# Minibinder design review: glia maturation factor gamma

The target is glia maturation factor gamma.

Target sequence: MSDSLVVCEVDPELKETLRKFRFRKETNNAAIIMKVDKDRQMVVLEDELQNISPEELKLELPERQPRFVVYSYKYVHDDGRVSYPLCFIFSSPVGCKPEQQMMYAGSKNRLVQTAELTKVFEIRTTDDLTETWLKEKLAFFR

Starting binder sequence: SRARLIRRAEAIKRRMYRVFRRIKGLRLEIVYKSDSSFVIEFFVNGVFAASFEFKVDPKDDHVFNVIARDAKGNVKFSEPLYGGDELDN

In silico complex, binder last:
């Protein structure tokens, strides 16, 4: 079988950052923002953020360029249980250039596999990224 | 229309050559399936490697619903593509 077509590989430095993030012990809200490096055809680390709410995270995302995010969110369930789900968020706003859309879409699955995450969400405008929205998505996983 | 679909398919094919520019021996072929759908087939050194199926979204004709499959036909992703005016030439 021919190798599957993967647009972008995951930068080794980012792969290590994702591994460390997945095993973090801290309970604060934290995020990794990742982007496609067009020239290297790799998904690379753009920023690591600590103590960041969903609404603050929204402001860190470009309104007209795609981004990948891994977000550790302190989730207080209705019964008082607390969990720290890791959420993969693909921000793919309307109005992005088609080449960007294709590069990100074609890179998403390899990145999700590398991050070993199962809660994968997509937004079509950065305005969608709110605590209410995130809680609704997480309630589906109970 | 059929003519608009052809222009957009050719525009997407050109953009795909840029996106996949590091794959040596890549040849893309467009196969039209209907007035609102086409497939772009990927060949690497003459061997079929993947396909991307594009269907115009019934609610928004600026959107293609895209399904990518590997050489065995397994779905690798399924995502919308928002083209807007950039795909109309």
């Amino acid at each position: 079988m021919s190798d599957s077509l993967v647009v972008c590989e995951v930068d080794p430095e980012l792969k290590e950052t994702l591994r460390k993030f997945r095993f973090r012990k801290e309970t604060n809200n934290a995020a990794i923002i990742m982007k496609v490096d067009k020239d290297r055809q790799m998904v690379v680390l753009e920023d690591e953020l600590q103590n960041i709410s969903p609404e603050e995270l929204k402001l860190e995302l470009p309104e007209r360029q795609p981004r990948f995010v891994v977000y550790s969110y302190k989730y207080v369930h209705d019964d008082g249980r607390v969990s720290y789900p890791l959420c993969f968020i693909f921000s793919s706003p309307v109005g992005c250039k088609p080449e960007q859309q294709m590069m990100y879409a074609g890179s998403k699955n390899r990145l999700v596999q590398t991050a070993e995450l199962t809660k994968v969400f997509e937004i079509r405008t950065t305005d969608d990224l709110t605590e209410t929205w995130l809680k609704e998505k997480l309630a589906f996983f109970r | 229309s059929r003519a608009r679909l052809i222009r957009r398919a050719e525009a997407i094919k050109r953009r795909m050559y840029r996106v996949f520019r590091r794959i040596k021996g890549l040849r893309l072929e467009i196969v039209y399936k209907s007035d609102s759908s086409f497939v772009i087939e990927f060949f690497v050194n003459g061997v079929f490697a993947a396909s991307f199926e594009f269907k115009v979204d019934p609610k928004d004709d600026h959107v293609f619903n895209v399904i990518a499959r590997d050489a065995k036909g397994n779905v690798k992703f399924s995502e919308p593509l928002y083209g807007g005016d950039e795909l109309d030439n």

Every structure and binding outcome described here is a computational prediction, not a measurement.

## R15I

The R15I mutant is predicted to bind far better than the starting design and becomes the template. In the binder's first helix, both side chains lie against target Glu99 and Met102. Isoleucine probably offers the methionine a better nonpolar partner than flexible, charged arginine. The gain comes even though binder Phe77 eases away from target Ala105.

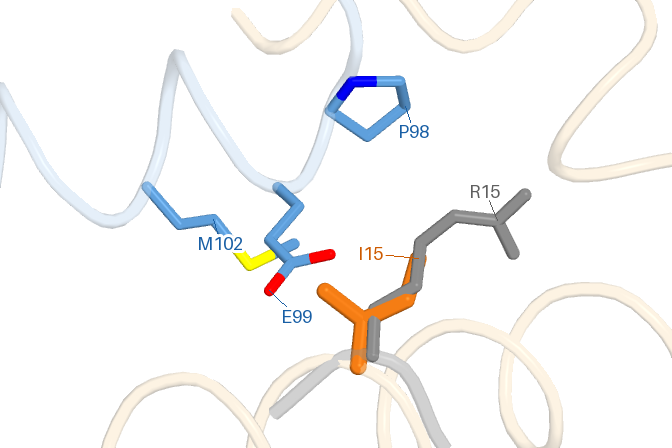
R15I beside target Pro98, Glu99 and Met102, with the old side chain gray, the new one orange and target residues blue. Only one of the repeated predictions is pictured each time, with dashes for its possible hydrogen bonds; the description keeps to bonds found in a majority of the models.

## R21K

Predicted binding hardly changes with R21K, so the template keeps Arg21. Either residue in this binder loop rests on target Gln41. Lysine loses the hydrogen bond to the backbone of target Lys38, but binder Arg22 gains one to the Gln41 backbone, which may compensate.

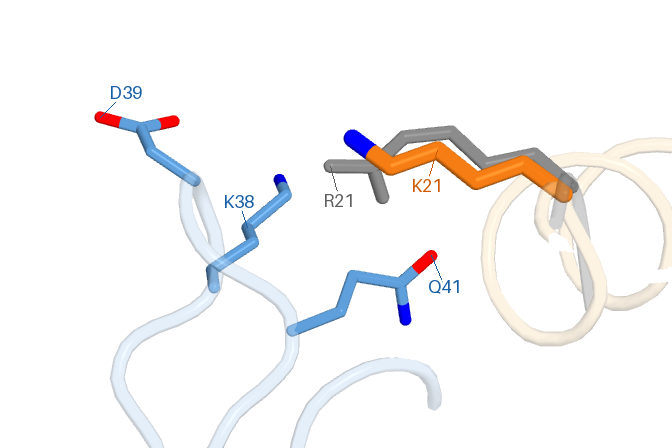
R21K with target Lys38, Asp39 and Gln41.

## E86R

E86R also leaves predicted binding about level and is not kept. The binder's loop glutamate touches target Pro98, whereas arginine lies against target Lys97 and hydrogen-bonds to the backbone of Gly95 and Cys96. The two arrangements appear to be worth about the same.

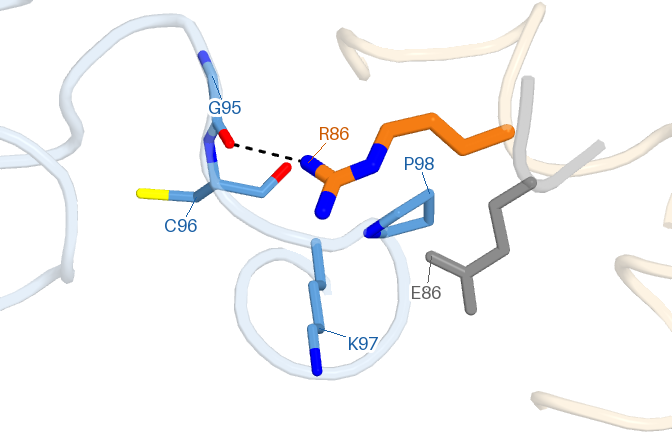
E86R with target Gly95, Cys96, Lys97 and Pro98.

## F42Q

With F42Q, the design is predicted to bind better, and this mutant becomes the template. Phe42, in the binder's second strand, has no stable target contact in the R15I background. Glutamine hydrogen-bonds to both the side chain and backbone of target Ser4, and binder Ile23 settles against that serine too. The amide likely helps hold the target's N-terminal segment in a way a phenyl ring cannot.

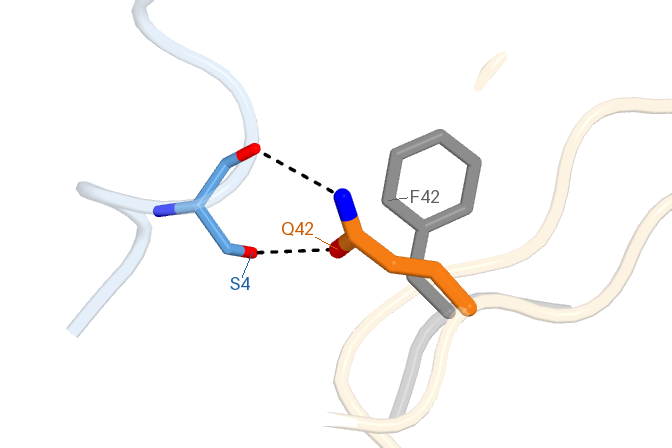
F42Q with target Ser4.

## V44Y

The V44Y mutant is predicted to bind worse than the template and is dropped. Binder Val44, also in the second strand, only grazes target Ser4, while tyrosine reaches target Met1. Contact with a probably mobile chain end may not repay the cost of accommodating a large ring.

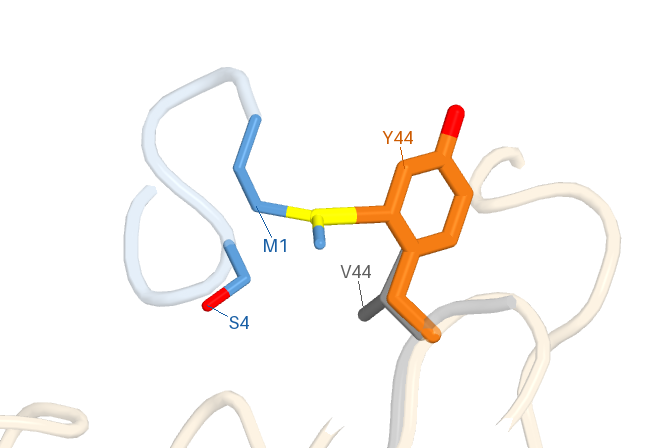
V44Y with target Met1 and Ser4.

## V19E

V19E makes predicted binding far worse, and Val19 stays. From the binder's first helix, valine nestles against target Val7, Met102 and Met103, while its backbone hydrogen-bonds to target Gln41. The mutant cannot be placed reliably on the target, so its contacts are unknown. The likely cause is the cost of burying a charge in this hydrophobic patch.

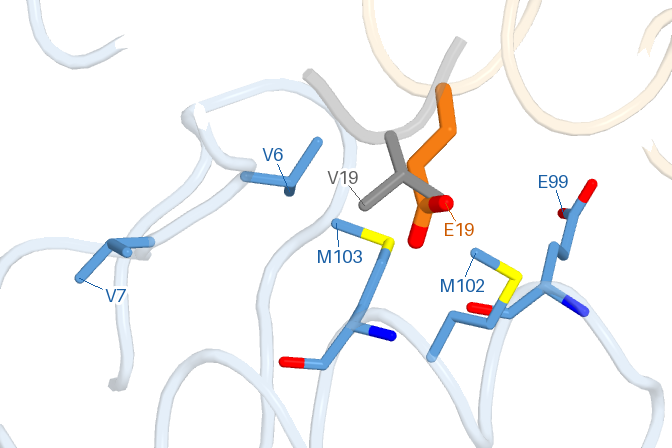
V19E with target Val6, Val7, Glu99, Met102 and Met103.

## Y82F

The Y82F mutant is predicted to bind about as well as the template, which is unchanged. In the binder's fifth strand, either ring meets target Val94 and Gln101, and the backbone hydrogen bond to Gln101 persists. The tyrosine hydroxyl therefore seems dispensable.

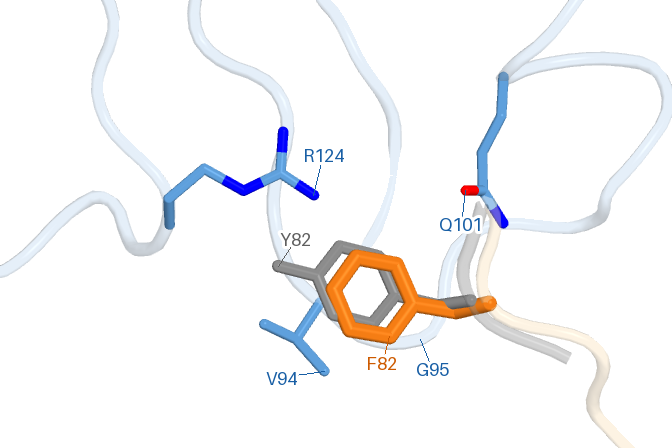
Y82F with target Val94, Gly95, Gln101 and Arg124.

## K76T

Worse binding is predicted for K76T, so it is set aside. Like lysine, threonine in the binder's fifth strand touches target Leu5 and hydrogen-bonds through its backbone to target Asn109. These unchanged contacts do not explain the loss.

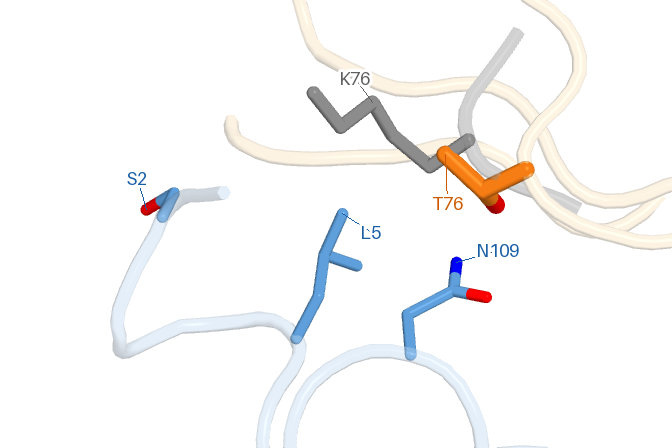
K76T with target Ser2, Leu5 and Asn109.

## N65E

N65E has no clear effect on predicted binding and is not carried forward. Neither asparagine nor glutamate at this site in the binder's fourth strand makes lasting contact with the target, which fits the neutral result.

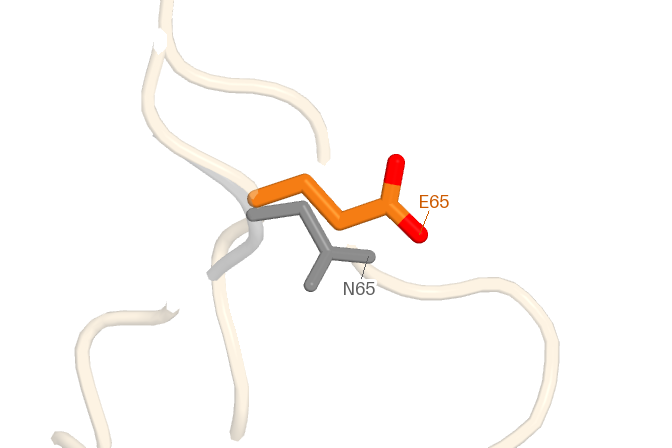
N65E, with no target residue near enough to show.

## F77V

The F77V mutant is predicted to bind better and takes over as the template. Phe77, in the binder's fifth strand, only brushes target Ala105, and valine makes similarly faint contact with Ala105 and Asn109. The contacts do not account for the gain, though the preference of β-branched valine for strands may contribute.

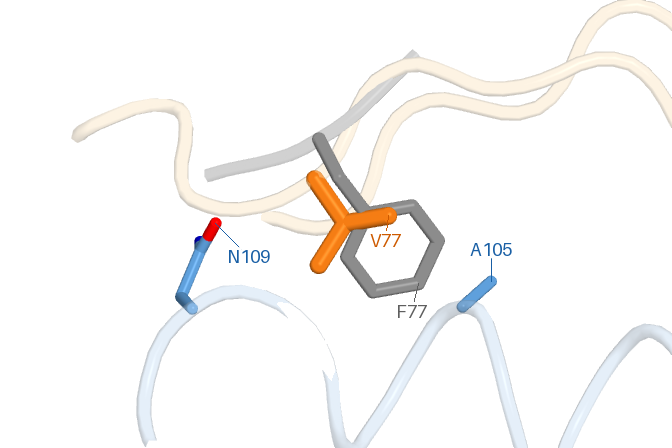
F77V with target Ala105 and Asn109.

## A50P

A50P is predicted to bind far worse and is discarded. Ala50, in the binder's third strand, sits against target Leu5, whereas proline meets target Asp3 and Ser4. Binder Gln42 loses its hydrogen bonds to Ser4, and binder Ile23 loses its contact there. Proline, with its rigid ring and missing amide hydrogen, may distort the strand and displace the target's N-terminal segment.

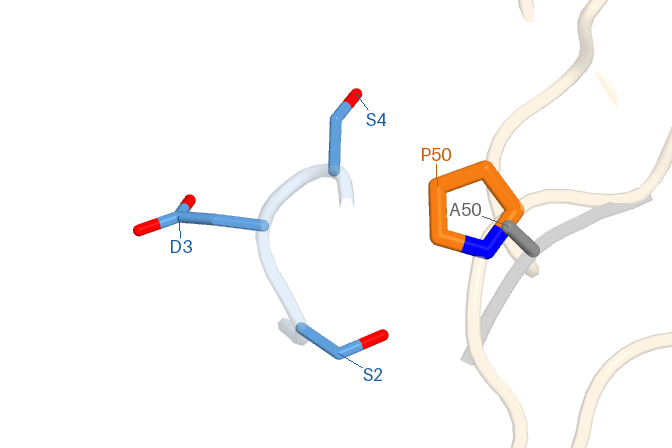
A50P with target Ser2, Asp3 and Ser4, the old binder overlaid on the new pose.

## E79F

Predicted binding stays about the same with E79F, and the template retains Glu79. This fifth-strand binder residue touches target Ala105 and forms a salt bridge with Lys108, but lies near the like charge of target Glu122. Phenylalanine contacts target Met102 and Ala105, and binder Val77 closes onto Ala105. Added packing and relief from repulsion plausibly offset the lost salt bridge.

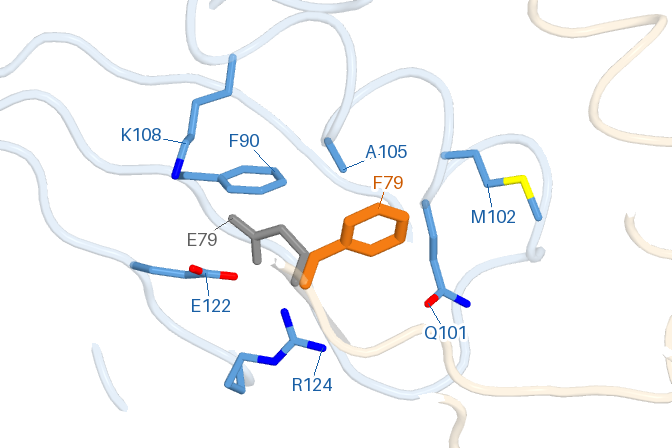
E79F with target Phe90, Gln101, Met102, Ala105, Lys108, Glu122 and Arg124.

## D70L

Far worse binding is predicted for D70L, which is not adopted. Asp70, in a binder loop, scarcely reaches target Leu5. Leucine packs against it, but binder Ala50 loses Leu5, binder Lys76 loses its backbone hydrogen bond to target Asn109, and binder Glu79 leaves target Ala105. The new side chain may compete for Leu5 or reshape the loop, unsettling the neighboring strands.

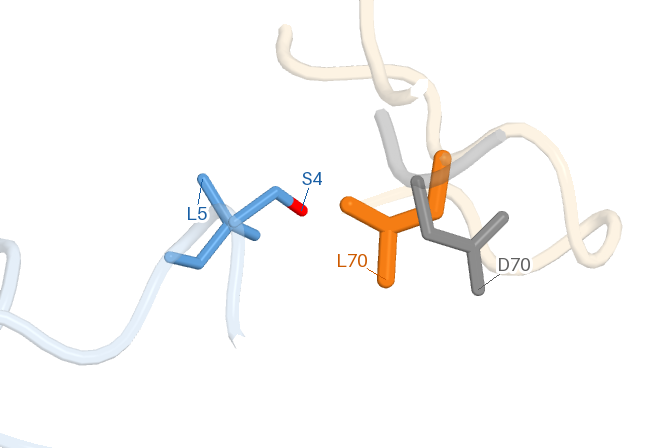
D70L with target Ser4 and Leu5.

## M16L

The M16L mutant is predicted to bind much like the template, so Met16 remains. In the binder's first helix, leucine turns a glancing contact with target Met102 into firmer packing. This may add little because binder Ile12, Ile15 and Val19 already cover that methionine.

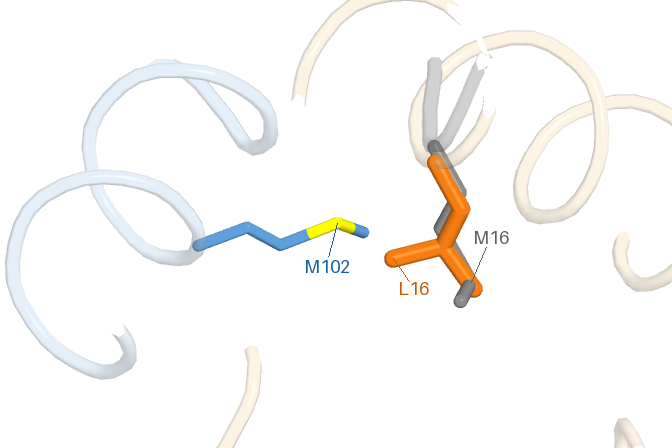
M16L with target Met102.

## V19F

V19F makes little difference to predicted binding and is left out. Phenylalanine keeps valine's contacts with target Val7, Met102, Met103 and Gln41 and adds Glu99. However, binder Ile12 loses target Met102, and binder Arg21 loses its hydrogen bonds to the backbone of target Lys38 and Asp39. Together with V19E, this suggests the site accepts nonpolar bulk much more readily than a negative charge.

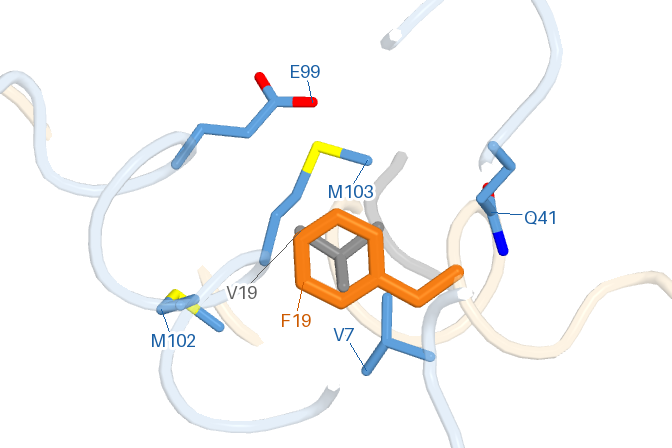
V19F with target Val7, Gln41, Glu99, Met102 and Met103.

## A50I

The A50I mutant is predicted to bind worse, and the template keeps alanine. Isoleucine still touches target Leu5, and binder Val77 gains packing against target Leu5 and Ala105. Yet, as with proline, binder Gln42 and Ile23 let go of target Ser4. Position 50 probably has to stay small for that serine to seat properly.

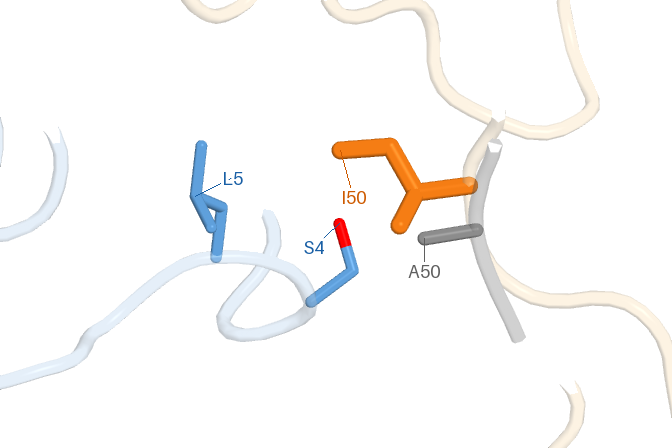
A50I with target Ser4 and Leu5.

## R15I, F42Q and F77V together

The best design in the series carries R15I, F42Q and F77V and is predicted to bind far better than the starting design, with a confidently modelled interface.

Final binder sequence: SRARLIRRAEAIKRIMYRVFRRIKGLRLEIVYKSDSSFVIEQFVNGVFAASFEFKVDPKDDHVFNVIARDAKGNVKVSEPLYGGDELDN

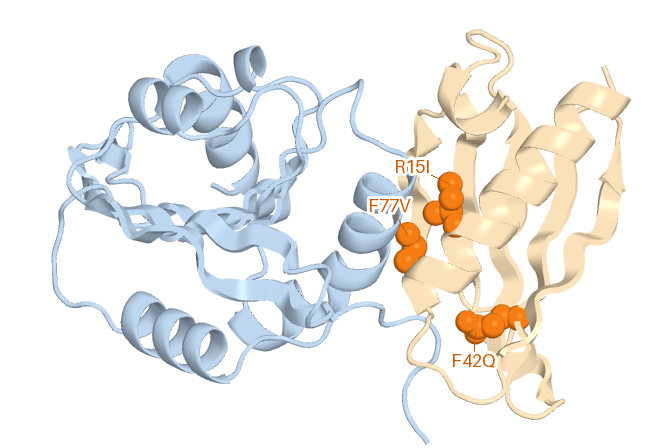
The final complex, with the target pale blue, the binder pale orange and the side chains changed by R15I, F42Q and F77V as orange spheres.

The predictions favor nonpolar helix residues against the target's patch of Val7, Met102 and Met103: isoleucine over arginine at binder position 15, and valine or phenylalanine at 19. Along target Ser4 and Leu5, they favor a hydrogen-bonding glutamine at binder position 42 and a small alanine at 50. In the binder's fifth strand, they prefer lysine to threonine at 76 and valine to phenylalanine at 77, while either tyrosine or phenylalanine serves at 82. Binder positions 16, 21, 65, 79 and 86 tolerate the substitutions tried, without benefit.

The binder changes to avoid, by these predictions, are a negative charge at 19, proline or added bulk at 50, a large ring at 44, and leucine in place of Asp70. Extra hydrophobic contact near the target's N-terminus is disfavored when it costs the hydrogen bonds to target Ser4 or Asn109.